# Nanobody mutations against a bacterial YlxR domain-containing protein

Target, a bacterial YlxR domain-containing protein: MTVNSKNLPQRTCIACRQVRGKKALIRLVKTEKGIVEIDVLAKKPGRGAYLCPQKTCWESALRKDRLDYALRTRLRDDNRQALREYGRNLEES

Starting nanobody (VHH): EVQLLESGGGEVQPGGSLRLSCAASGFALSEYQSSWYRQAPGKQREWVSTINIRGYTSYAESVKGRFTISRDNAKNTLYLQMSSLRAEDTAVYYCARLEIIYSPSRLSASMVWGQGTLVTVKP

Predicted complex (target, then binder):
């Protein structure tokens, strides 16, 4: 091991429960309008949930209410459907 | 104006085949992930199949081996070839495009929908 990572923030994927560097995960947040979006800069205030950029993790978190529970909100049907479709464009593993 | 127009629906016997078409206008299908969804009476709209920008396809378990999604970029048209049709495949079929909206700090995903085409598989 050649890099000391103790100063890098880490987060847990809500689907597979693996801990990774924050920049290796996608952060999702609920906006003021109640829509769940991807927080590209990971800077928005409020509760966030993190997912691996992998198809299986996205499918798992969005098929049921795992993401809803993590964000303490109910995703609107159109919002959930679009995020599930986004996940279908991600890598298999 | 971005539009998706489905066609090719109709009545078919069990075991039969249909090909659905989705003509896209206002954008190039080759630049977007596109998909088919369906909605049976009294049920929620469900995902059927997706083709991504790179041409990789995926299918709902209930249609694997029977349905094939494809895209003709020259005609700007998305297809769903359906075979071995069953009564439970009866639904309005919708073409959809994944829309990604970028802003400085966030990415929003939404769907653009066609108006649908009815497929009826006789009991």
């Amino acid at each position: 091991m050649t890099v000391n990572s103790k100063n890098l923030p880490q987060r847990t994927c809500i689907a597979c429960r693996q801990v990774r560097g924050k920049k290796a995960l996608i952060r999702l947040v609920k906006t003021e309008k109640g829509i769940v979006e991807i927080d590209v800069l990971a800077k928005k205030p409020g509760r966030g949930a993190y997912l691996c950029p992998q198809k299986t993790c996205w499918e798992s978190a969005l098929r049921k209410d795992r993401l809803d529970y993590a964000l303490r909100t109910r995703l609107r049907d159109d919002n959930r459907q679009a995020l599930r479709e986004y996940g279908r464009n991600l890598e298999e593993s | 104006e971005v539009q998706l127009l489905e066609s090719g629906g109709g009545e078919v016997q069990p075991g039969g085949s249909l090909r659905l078409s989705c003509a896209a206008s206002g954008f190039a299908l080759s630049e977007y992930q596109s998909s088919w969804y369906r909605q049976a009476p009294g049920k929620q709209r469900e995902w059927v199949s997706t083709i991504n920008i790179r041409g990789y396809t995926s299918y709902a378990e209930s249609v694997k081996g029977r349905f094939t999604i494809s895209r003709d970029n020259a005609k700007n048209t998305l297809y769903l070839q359906m075979s071995s049709l069953r009564a439970e495949d009866t639904a309005v079929y919708y073409c959809a495009r994944l829309e990604i909206i970028y802003s400085p700090s966030r990415l929003s995903a939404s769907m653009v929908w066609g108006q649908g085409t009815l497929v009826t598989v006789k009991p």

The site has two parts. The binder's CDR3 loop runs along a target strand and the loop after it, from Glu37 to Leu41. Residues from all three CDRs and the framework meet a target helix, from Gln81 to Asn89. Numbering is sequential along each chain and follows no antibody scheme.

All structures and binding outcomes here are computed, and none has been checked by experiment. Each candidate is made from and compared with the working design, the best so far, which is initially the starting nanobody.

## 1. T50N

Binder Thr50, in CDR2, hydrogen-bonds to target Glu85 and rests against Arg88. For binding to the target, T50N is predicted to be strongly detrimental. The candidate cannot be placed reliably, perhaps because the longer amide fits poorly beside Glu85.

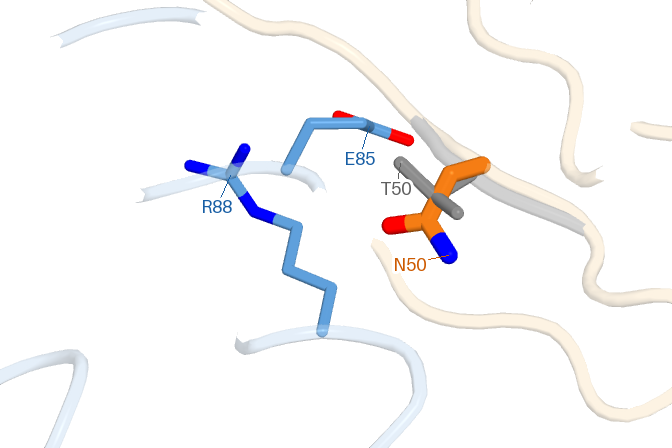
T50N laid onto the earlier pose, with the old side chain gray, the new one orange, and target Glu85 and Arg88 blue. Each close-up shows one of several predicted models, with close polar atoms joined by dashes; the text goes by what most predictions agree on, which may be fewer bonds.

## 2. S108E

Binder Ser108, in CDR3, touches and hydrogen-bonds to target Glu37. S108E is predicted to make a poorer binder than the working design. No dependable binding arrangement emerges, and repulsion between the two carboxylates is a likely cause.

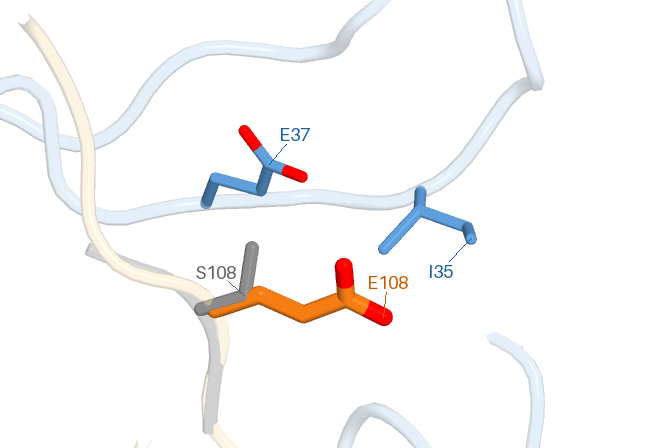
S108E with target Ile35 and Glu37.

## 3. S108R

The same serine, facing target Glu37, becomes arginine. Modelling S108R suggests better binding, and it enters the working design. Arg108 forms a salt bridge with Glu37 and reaches target Ile35, either of which may help.

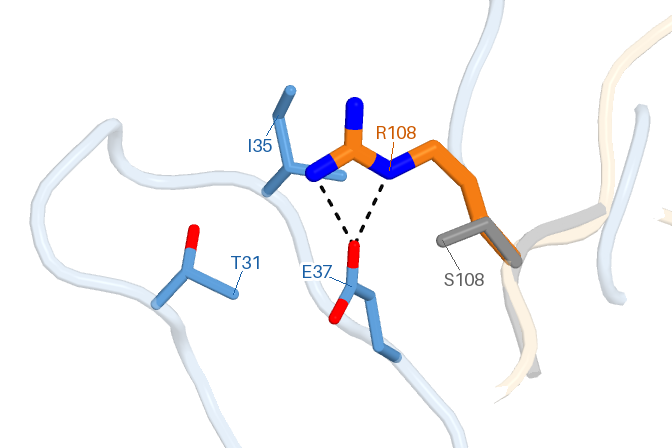
S108R with target Thr31, Ile35 and Glu37.

## 4. S105R

Binder Ser105, in CDR3, shares a backbone hydrogen bond with target Val40 and touches Leu41. With S105R, predicted association is disfavored relative to the working design. Both contacts persist, so they do not explain the loss. The added positive charge may be unwelcome near target Lys43 and Lys44.

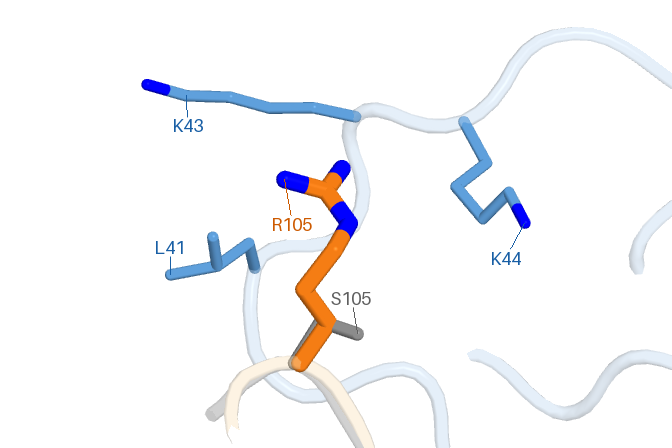
S105R with target Leu41, Lys43 and Lys44.

## 5. S58Q

Binder Ser58, in CDR2, makes no lasting contact with the target. The S58Q candidate is expected to gain affinity and becomes the working design. Gln58 hydrogen-bonds to target Lys55 and the backbone of Arg88, while packing shifts elsewhere. The longer side chain probably reaches partners that serine cannot.

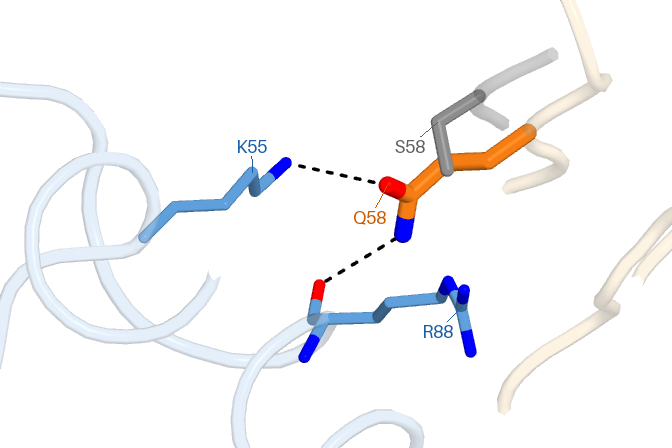
S58Q with target Lys55 and Arg88.

## 6. T50H

Binder Thr50, still hydrogen-bonded to target Glu85, becomes histidine. T50H is computed to be highly detrimental to binding. As with asparagine, the complex is uncertain, which suggests that this position needs a compact hydroxyl-bearing side chain.

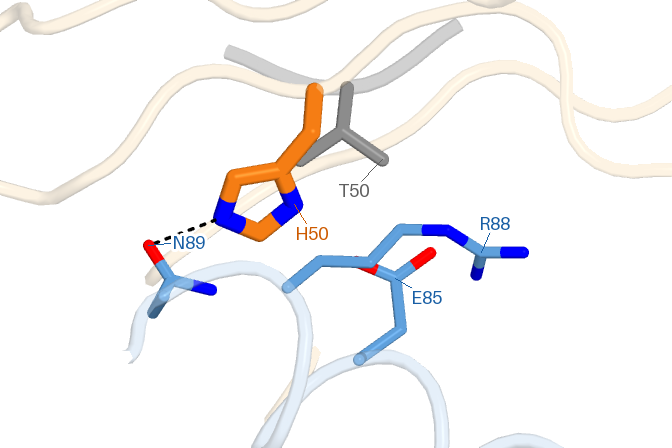
T50H with target Glu85, Arg88 and Asn89.

## 7. R108T

Binder Arg108 lies against target Ile35 and pairs its charge with Glu37. R108T is predicted to be on par with the working design, so arginine stays. Thr108 hydrogen-bonds to Glu37, and binder Ser105 loses touch with target Leu41. The salt bridge therefore seems dispensable, though the contacts do not explain why threonine matches arginine when serine does not.

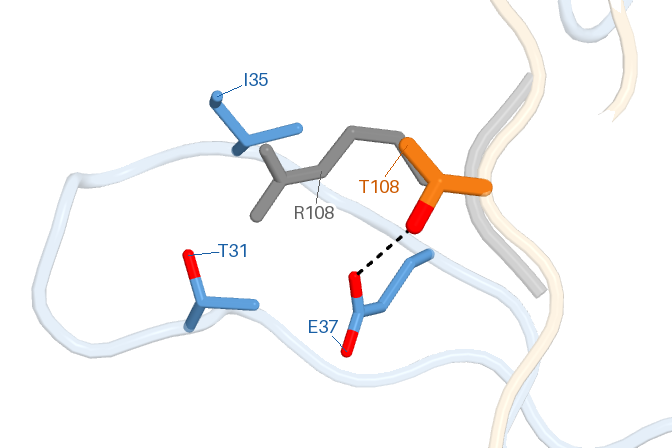
R108T with target Thr31, Ile35 and Glu37.

## 8. A109I

Binder Ala109, in CDR3, touches target Ala82. Modelling A109I suggests essentially unchanged binding, and alanine is kept. Ile109 also reaches target Ile38, Leu83 and Tyr86, but other contacts rearrange, and binder Ser35 loses its hydrogen bond to target Glu85. The gains and losses may cancel.

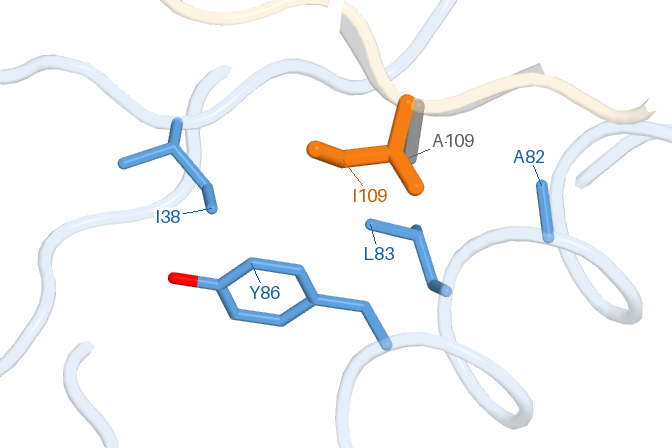
A109I with target Ile38, Ala82, Leu83 and Tyr86.

## 9. S35K

Binder Ser35, in CDR1, hydrogen-bonds to target Glu85. For the binder carrying S35K, predicted association is strongly disfavored. The candidate has no reliable placement. Although lysine complements the glutamate's charge, it is probably too long for the space serine occupies.

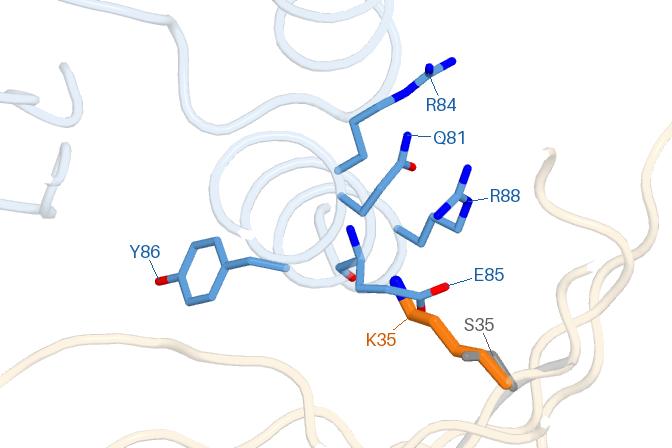
S35K laid onto the earlier pose, with target Gln81, Arg84, Glu85, Tyr86 and Arg88.

## 10. S105E

Binder Ser105, which contacts target Val40 and Leu41, becomes glutamate. The S105E candidate is predicted to gain affinity and is carried forward. The backbone bond to Val40 remains, the Leu41 contact goes, and binder Arg106 no longer touches target Lys44. With no new contact to credit, the likeliest reason is that negative charge suits this lysine-bearing stretch, which also fits the S105R result.

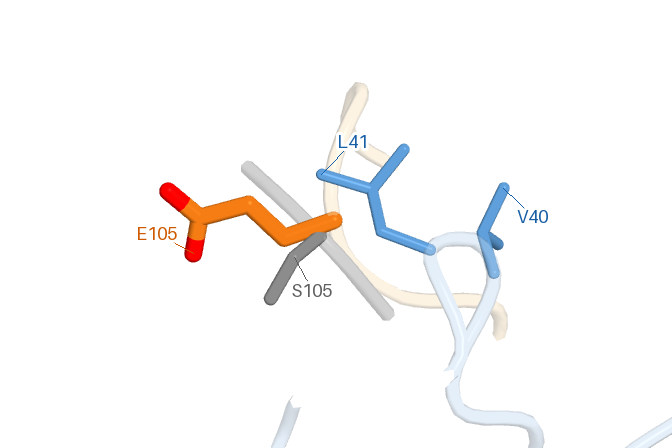
S105E with target Val40 and Leu41.

## 11. R106S

Binder Arg106, in CDR3, leans on target Glu37. For binding, R106S is predicted to be neutral, and it is not adopted. Serine touches Glu37 too, suggesting that arginine's length and charge add little here.

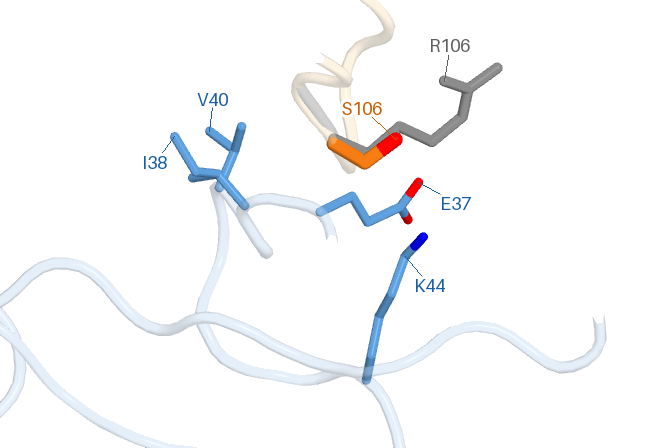
R106S with target Glu37, Ile38, Val40 and Lys44.

## 12. L98S

Binder Leu98, in CDR3, sits against Ala82 and Glu85 of the target helix. L98S is expected to make a much poorer binder than the working design. No trustworthy complex results, probably because the small polar serine leaves a gap where leucine covers the helix.

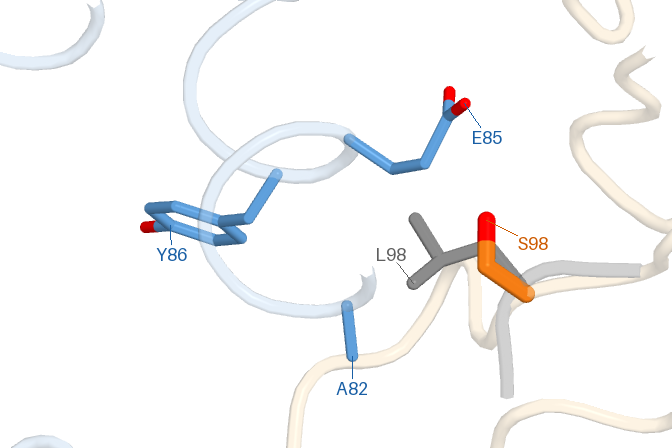
L98S laid onto the earlier pose, with target Ala82, Glu85 and Tyr86.

## 13. L107I

Binder Leu107, in CDR3, pairs its backbone with target Ile38 and touches both Ile38 and Tyr86. Modelling L107I suggests better binding, and it joins the working design. Ile107 keeps the Ile38 contacts and meets target Val40, while binder Ile100 takes over the contact with Tyr86. Beta-branched residues favor extended backbones, which may suit pairing with the target strand.

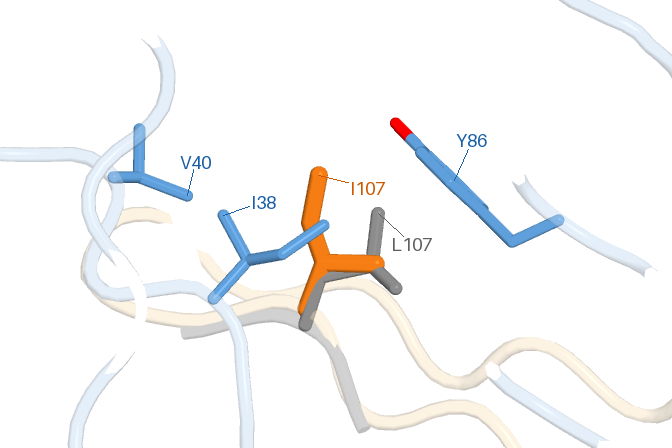
L107I with target Ile38, Val40 and Tyr86.

## 14. L98R

Binder Leu98, against target Ala82 and Glu85, becomes arginine. With L98R, computed association is heavily disfavored relative to the working design. The binder sits differently, with Arg98 hydrogen-bonded to the backbone of target Asn89. Together with L98S, this suggests that the original arrangement needs a nonpolar side chain of about leucine's size.

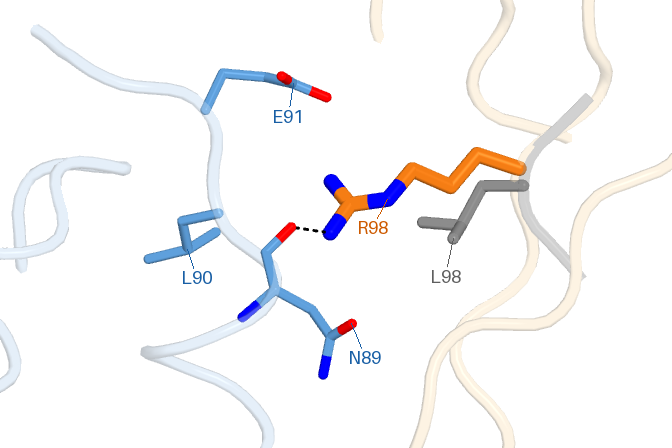
L98R with the old binder laid onto the new pose, showing target Asn89, Leu90 and Glu91.

## 15. Q33H

Binder Gln33, in CDR1, hydrogen-bonds to both the side chain and the backbone of target Glu85. The Q33H candidate is predicted to lose affinity. His33 instead touches and hydrogen-bonds to target Asn89, which loses its bond to binder Asn52. The new partner probably does not make up for releasing Glu85.

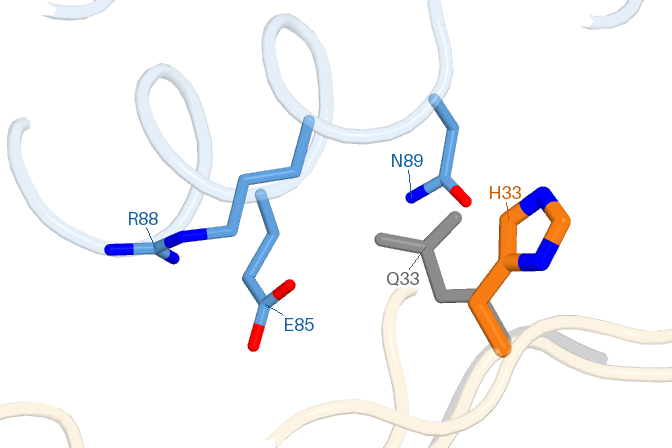
Q33H with target Glu85, Arg88 and Asn89.

## 16. Y56R

Binder Tyr56, in CDR2, has no consistent partner on the target. Y56R is computed to be neutral for binding, so tyrosine stays. Arg56 comes near the like-charged target Lys55 at no apparent cost, perhaps because it lies at the edge of the interface.

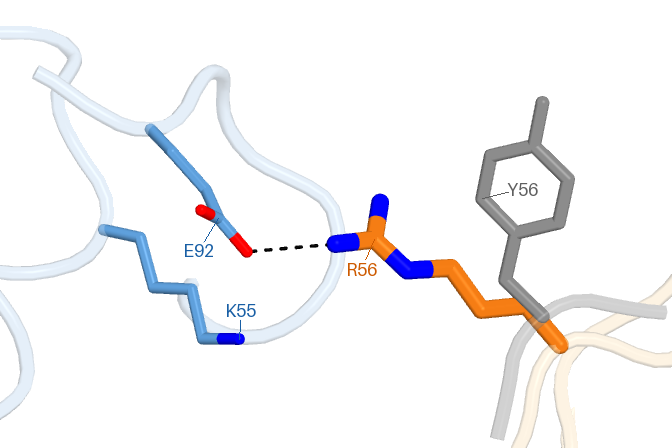
Y56R with target Lys55 and Glu92.

## The final design

The best design carries S58Q/S105E/L107I/S108R. It is predicted to bind far better than the starting nanobody, and its interface is modelled with confidence.

Final sequence: EVQLLESGGGEVQPGGSLRLSCAASGFALSEYQSSWYRQAPGKQREWVSTINIRGYTQYAESVKGRFTISRDNAKNTLYLQMSSLRAEDTAVYYCARLEIIYSPERIRASMVWGQGTLVTVKP

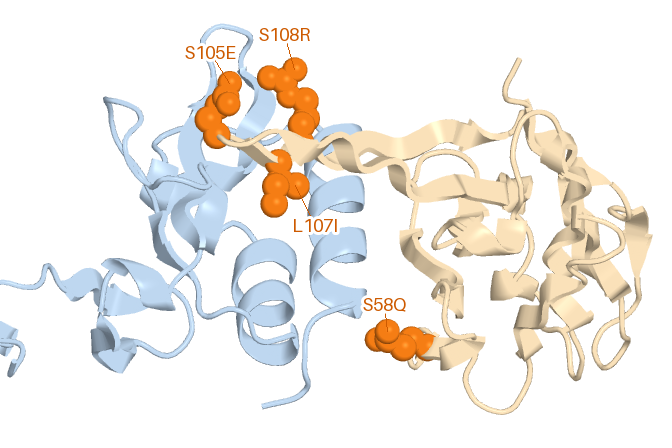
The final complex, with the target pale blue, the binder pale orange and the side chains that differ from the start as orange spheres.

## What this target wants from a binder

On the helix, the predictions favor surrounding target Glu85 with uncharged hydrogen-bonding groups: binder Gln33, Ser35, Tyr37 and Thr50. Nonpolar binder Leu98 covers the helix beside them, and Gln58 provides the polar reach to target Lys55 and Arg88.

Along the strand, they favor backbone pairing through binder positions 105 and 107, with an acidic side chain at 105 and isoleucine at 107. Arginine or threonine at 108 suits target Glu37. Binder positions 56, 106 and 109 each tolerate the one substitution tried.

The predictions weigh most heavily against larger side chains at binder positions 35 and 50, and against small polar or positively charged ones at 98. They also disfavor histidine at 33, positive charge at 105 and negative charge at 108.